The surface covered by the binder, on the bacterial UPF0102 protein CPT85_09240, consisted of a largely hydrophobic helix face together with neighbouring strands and loops. The binder was a 70-residue miniprotein that met this surface with two helices. All structures and binding outcomes described here were predicted computationally, and none was measured in an experiment.

Target sequence: MPSNHANKITGRLGEDIACNFLEKLGYKILAKNYRYSRFAEIDIVAKDKDTIVFTEVKTRYGTNFGHPFEAVNHKKLLNIFKAGLYYLQNNKEYYKRYRIDIVSVILNAQNTTQDIEPVIEHLKDVSLN

Starting binder sequence: ESPEEAGKRFFADWGSRARALLRRFREAGGGPLTPEQREEFRQFMREFRPAHREFMQEMMQRAQEEARAQ

Predicted structure:
Amino acid sequence: MPSNHANKITGRLGEDIACNFLEKLGYKILAKNYRYSRFAEIDIVAKDKDTIVFTEVKTRYGTNFGHPFEAVNHKKLLNIFKAGLYYLQNNKEYYKRYRIDIVSVILNAQNTTQDIEPVIEHLKDVSLN
Amino acid sequence: ESPEEAGKRFFADWGSRARALLRRFREAGGGPLTPEQREEFRQFMREFRPAHREFMQEMMQRAQEEARAQ
């Protein structure tokens, strides 16, 4: 049987794990997979008190905790920024504060046994607060 | 200038700075970052984060206000 867990489900599983993580922090999930175009997309739109949080989810396998330069992937940040503009223009609630977060979900390697919990790395507010 | 056009410029400028930093690290060896390189990266982020936050605040707030005034 093919291993659908490793390739076809990874993105959705990572997003579900990230949503649960954010909800446990007390964030309210406002939207998932918000897309204005294929170059303007946000994985999770959430609210942390009075701050709207545009969240990018990265899902990886193994023990690699992401390169320190992932927060500076400027093409991706521009795409999230554009989607955020469109989200705010098309939603009636007014927000005073805005933030981009990155949530990295590190899953077990495909050939590793189960029961190892995902490791979550939360890069909160890629702009300094 | 529209928020979208300003965004293209803002992220291109900071992206160019990030790529220059990465290039210097690779030229110096390309392995795991030394403690000195990690501090240089942290200093870059100390500059980027406040600039990004201020930019986000200005552009997003302006876009909301313009949309509501329509």

In the starting design, which served as the first lead, helix 1 lay along target residues F69, V72 and the helix face from H74 to L85. Helix 2 shared that face and also reached the target's Y98, I100 and the loops around Y94 and D125. Each variant was made from the current lead and compared with it.

## Variant 1: E4->F

In terms of predicted binding, E4->F made the binder superior to the starting design. Near the beginning of helix 1, the glutamate had rested against target K82. The phenylalanine kept that contact and added L85, probably offering a better hydrophobic match, while binder L33 gained a contact with target F69. This variant became the current lead.

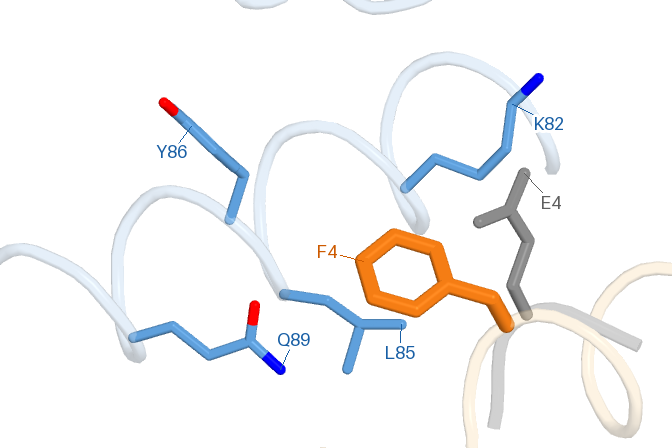
The E4->F substitution, with the old side chain in gray, the new one in orange, and target residues K82, L85, Y86 and Q89 in blue. The close-ups each come from a single predicted structure, whose polar contacts are dashed; only those that persist from model to model count as bonds in the text.

## Variant 2: Q64->D

The computed affinity of the Q64->D variant fell sharply. In helix 2, the glutamine had packed against target Y94 and Y98 and formed hydrogen bonds to Y98 and the backbone of Y95. The variant could not be placed reliably on the target, so its contacts were unknown. Aspartate, being shorter and lacking an amide donor, probably could not sustain that network.

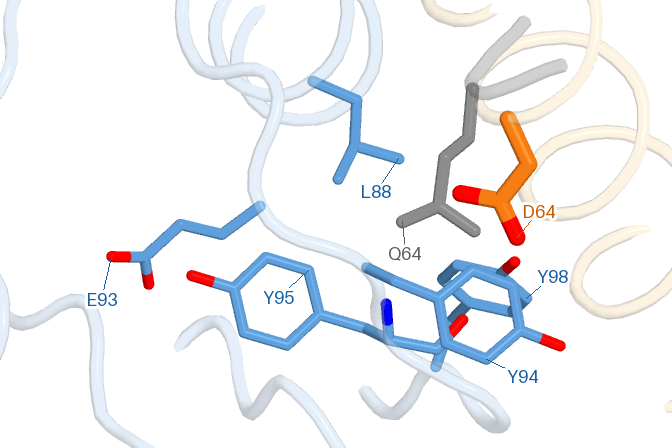
Q64->D, superimposed on the lead's pose, near target Y94, Y95 and Y98.

## Variant 3: Q64->W

Q64->W was predicted to weaken binding. Tryptophan lay against target E93 and Y94 and hydrogen-bonded to the E93 backbone, but gave up the glutamine's bonds to Y95 and Y98. Binder Q61 switched from packing against target Y98 to hydrogen-bonding with it, which apparently did not make up the loss.

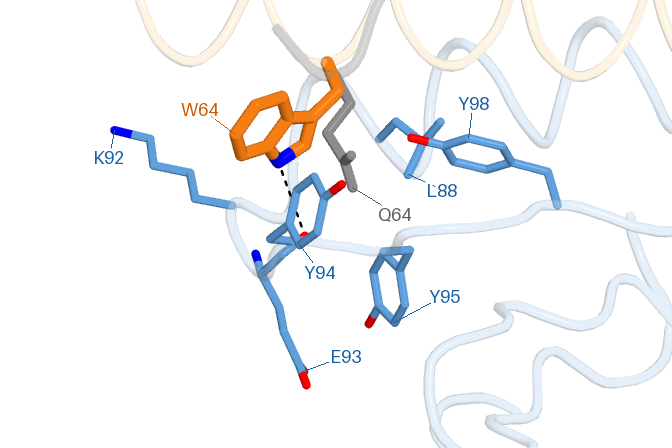
Q64->W beside target E93, Y94, Y95 and Y98.

## Variant 4: Q70->N

Q70->N left the binder on par with the current lead in modelled binding. The terminal glutamine had only grazed target K92, and the asparagine found no lasting partner, so little seemed to be at stake. A new hydrogen bond from binder R19 to target H74 came with the loss of binder F48's contact there. Q70 was retained.

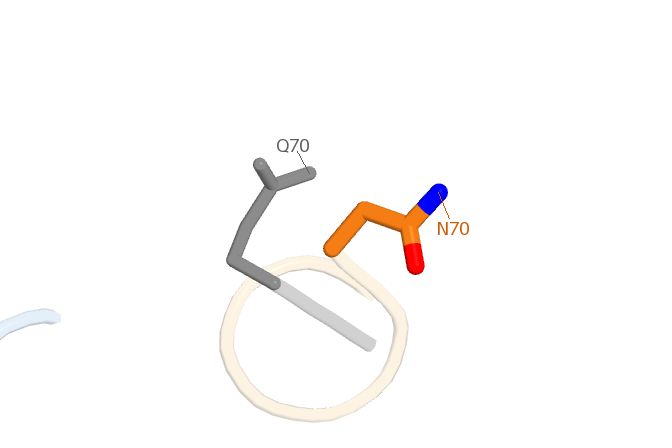
Q70->N, with no target residue near enough to be drawn.

## Variant 5: A18->Q

The predicted affinity of the A18->Q variant increased. Alanine in helix 1 had scarcely reached target H74, whereas the longer glutamine both packed against the histidine and hydrogen-bonded to it. This pairing seemingly outweighed the contacts lost by binder L22 and F25 with target F69, and by binder F41 with target P68. The current lead now carried F4 and Q18.

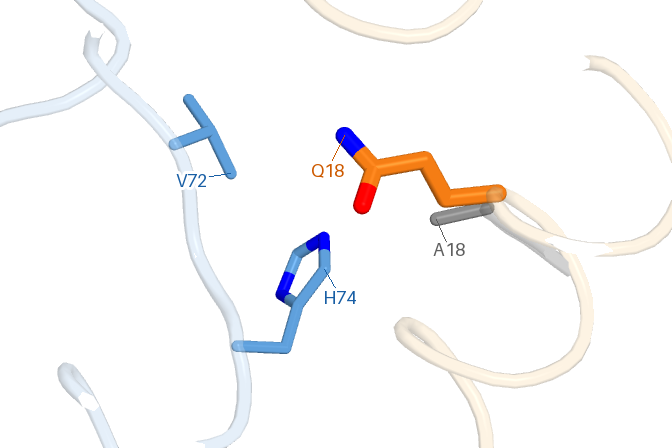
A18->Q next to target V72 and H74.

## Variant 6: F11->I

In the computational screen, F11->I weakened binding greatly. The phenylalanine in helix 1 had sat on a hydrophobic patch formed by target L77, L78 and F81. Isoleucine touched all of these and H74 as well, so the contacts alone did not explain the loss. A smaller, beta-branched side chain may have fitted the patch less closely than a flat ring.

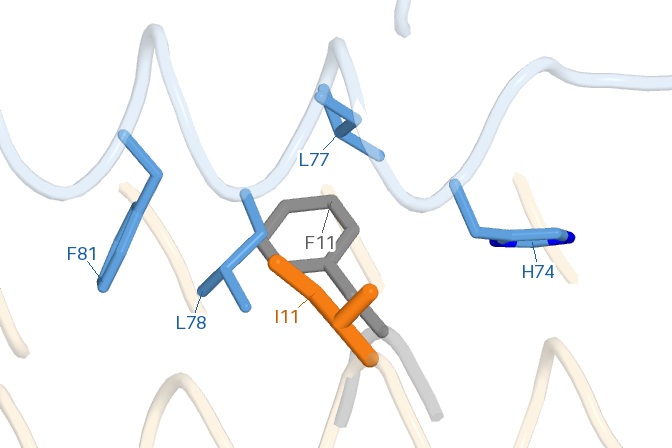
F11->I among target H74, L77, L78 and F81.

## Variant 7: F48->L

F48->L made the binder far inferior to the current lead in predicted binding. From helix 2, the ring had reached target H74 and L77. Leucine held no stable contact with the target, and binder Q18 also stopped packing against H74. Hydrophobic character without sufficient reach appeared to be inadequate here.

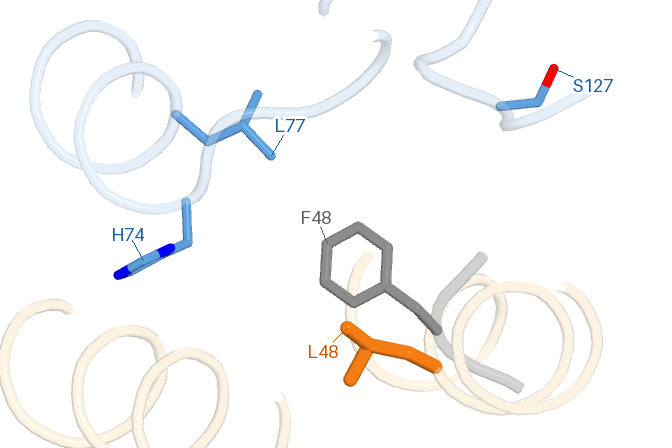
F48->L with target H74, L77 and S127.

## Variant 8: Q57->K

The computed affinity of the Q57->K variant was maintained. This helix 2 glutamine had leaned on target Y98, which the lysine only brushed. Binder A63 and Q64 gained contacts with target Q89 and L88, respectively, perhaps offsetting losses that included the hydrogen bond from binder Q18 to target H74. The substitution was not carried forward.

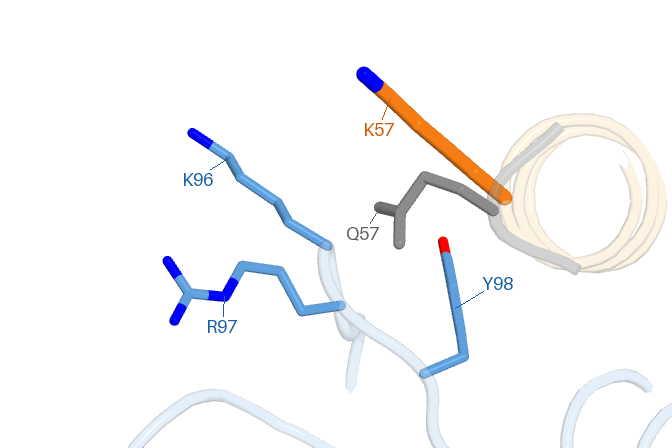
Q57->K alongside target K96, R97 and Y98.

## Variant 9: F4->D

F4->D was predicted to leave binding about the same. In the current lead, the phenylalanine covered target K82, L85, Y86 and Q89, whereas aspartate made only glancing contact with K82 and L85. The contacts did not account for this tolerance, although attraction between the carboxylate and K82 may have compensated. F4 stayed in the lead.

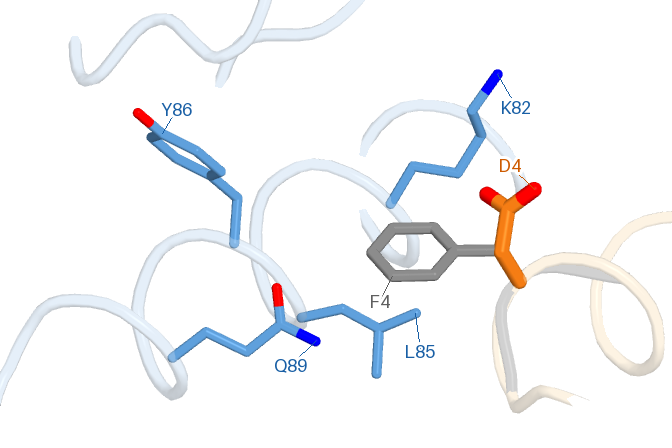
F4->D facing target K82, L85, Y86 and Q89.

## Variant 10: F4->S

With F4->S, the binder was expected to bind far more weakly than the current lead. No dependable arrangement of the complex emerged, so the fate of the contacts with target K82, L85, Y86 and Q89 could not be followed. Serine offered neither a broad nonpolar surface nor a negative charge, a possible reason why it fared worse than both phenylalanine and aspartate.

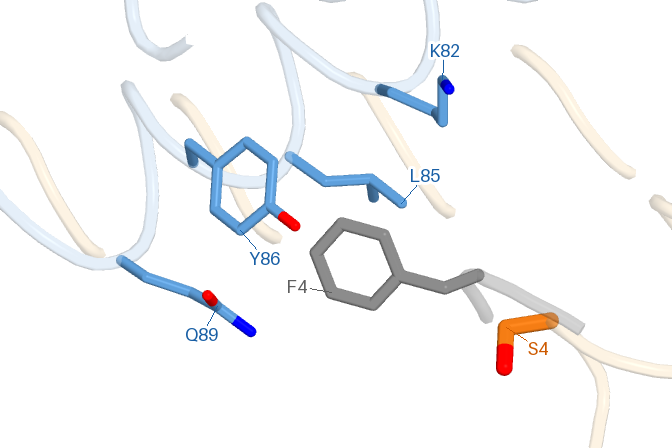
F4->S, overlaid on the lead's pose, near target K82, L85, Y86 and Q89.

## Variant 11: F11->L

The modelled affinity of the F11->L variant decreased. Leucine preserved the contacts with target L77 and L78 but lost F81, suggesting that the meeting of two aromatic rings had been useful. The penalty was smaller than with isoleucine, possibly because leucine is more readily accommodated in a helix.

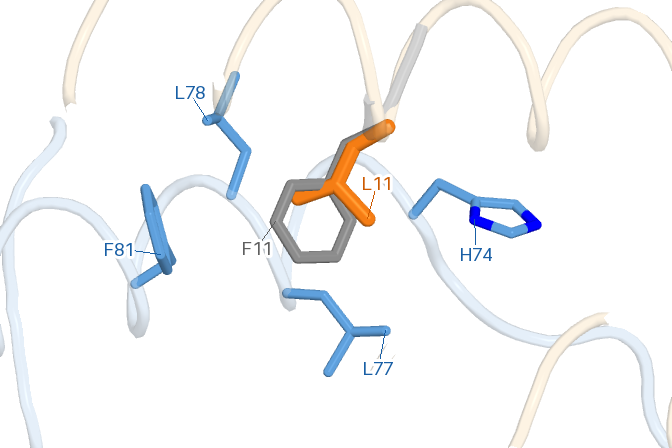
F11->L against target H74, L77, L78 and F81.

## Variant 12: W14->K

W14->K was predicted to weaken binding severely. The tryptophan in helix 1 had made only marginal contact with target H74, and lysine made none that persisted, so direct contacts explained little. Binder F48 also lost its contact with H74, hinting that the large ring had supported neighbouring interface residues or the binder's own fold.

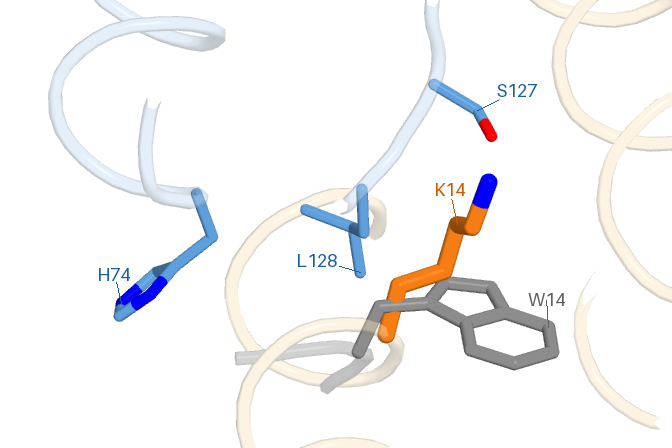
W14->K in the vicinity of target H74, S127 and L128.

## Variant 13: F11->W

In terms of computed binding, F11->W left the binder far below the current lead. Tryptophan retained target L77, L78 and F81 and added H74. Elsewhere, binder L22 regained target F69 and binder M56 lost target R99. These changes did not explain so large a drop, but the bulkier indole may have fitted poorly in a space suited to phenylalanine.

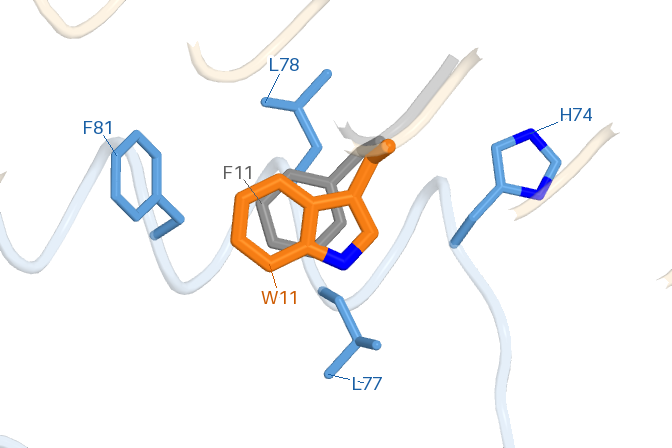
F11->W with target H74, L77, L78 and F81.

## Variant 14: M56->F

The predicted affinity of the M56->F variant rose. The methionine in helix 2 had contacted target F81, Y98, R99 and I100, where helix and strands meet. Phenylalanine kept these partners and also reached target F54, probably filling this aromatic-rich site more completely. Binder L22 and Q64 gained packing against target F69 and Y98, respectively. F56 joined F4 and Q18 in the current lead.

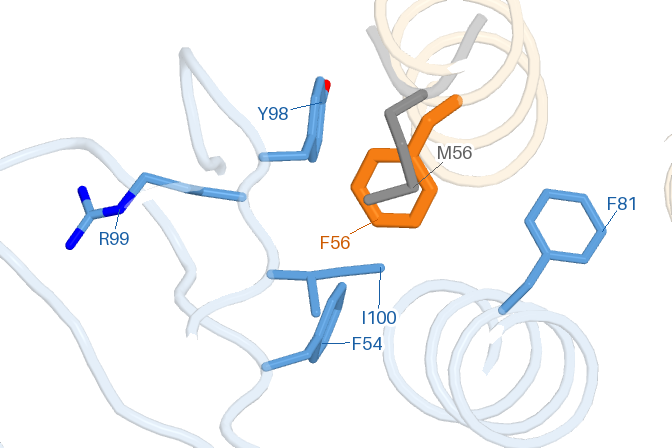
M56->F amid target F54, F81, Y98, R99 and I100.

## Variant 15: R53->K

In the screen, R53->K left predicted binding essentially unchanged. Lysine at this helix 2 position preserved the salt bridge to target D125 and the packing against S127. The hydrogen bond to S127 disappeared, as did that between binder Q18 and target H74. Positive charge seemed to be the useful feature of either residue, and R53 was kept.

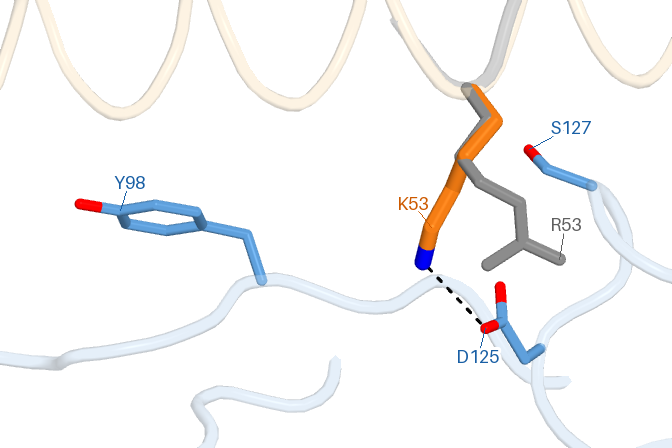
R53->K near target Y98, D125 and S127.

## Variant 16: F11->W

Introduced into the lead containing F56, F11->W again made the binder far inferior in predicted binding. This time tryptophan touched target H74, L77 and L78 but lost the phenylalanine's contact with F81. Because it fared badly both with and without that contact, its size or shape was the likelier cause.

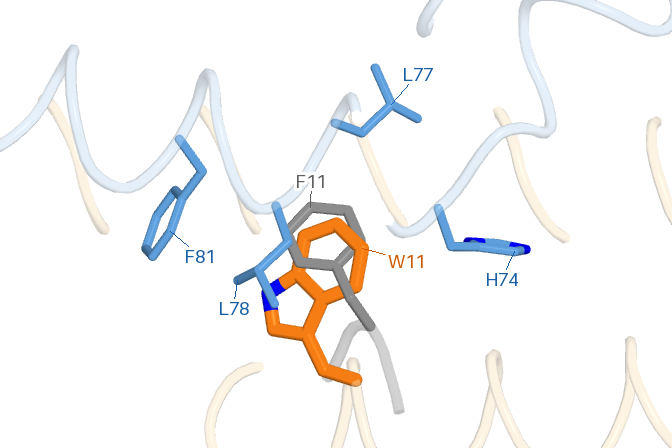
F11->W beside target H74, L77, L78 and F81.

## Variant 17: Q18->V

The computed affinity of the Q18->V variant dropped steeply. In the current lead, the glutamine packed against target A71, V72 and H74 and hydrogen-bonded to H74 and the V72 backbone. Valine, short and unable to form side-chain hydrogen bonds, merely skimmed H74, and binder L22 lost target F69. The loss of this polar anchor probably accounted for the result, and Q18 was retained.

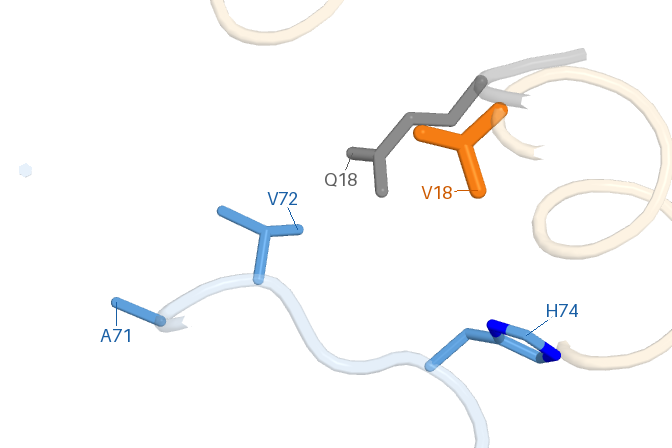
Q18->V next to target A71, V72 and H74.

## The final design and the target's preferences

The best design was variant 14, which combined E4->F, A18->Q and M56->F. It was predicted to bind far better than the starting design, and its interface was modelled with confidence.

Final binder sequence: ESPFEAGKRFFADWGSRQRALLRRFREAGGGPLTPEQREEFRQFMREFRPAHREFFQEMMQRAQEEARAQ

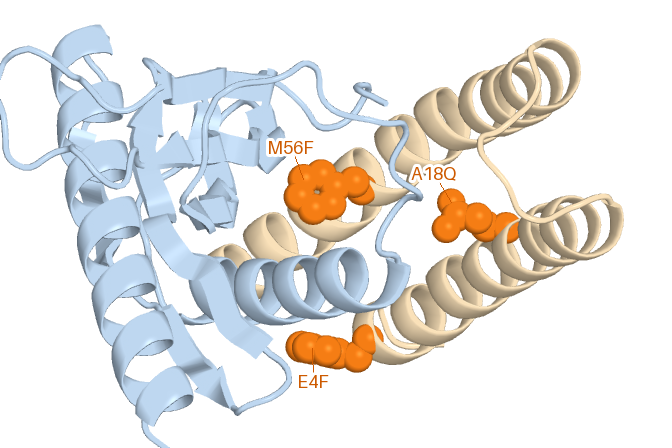
The final complex, with the target in pale blue, the binder in pale orange, and the side chains changed by E4->F, A18->Q and M56->F as orange spheres.

The predictions favored a hydrophobic centre built on phenylalanines at binder positions 11, 48 and 56, covering target L77, L78, F81 and the adjoining strands. Binder F55, M59 and M60 also gathered around target F81, although they were never varied. At position 4, phenylalanine was preferred to glutamate, but aspartate served about as well as phenylalanine.

Around that centre, the predictions favored glutamines at binder positions 18 and 64, each long enough to hydrogen-bond to both a target side chain and the target backbone. Either arginine or lysine suited position 53, opposite target D125, and positions 57 and 70 each tolerated the one substitution tried. The binder substitutions to avoid, by the same predictions, were aliphatic residues or tryptophan at 11, leucine at 48, valine at 18, aspartate or tryptophan at 64, serine at 4, and lysine in place of W14, even though that tryptophan hardly met the target.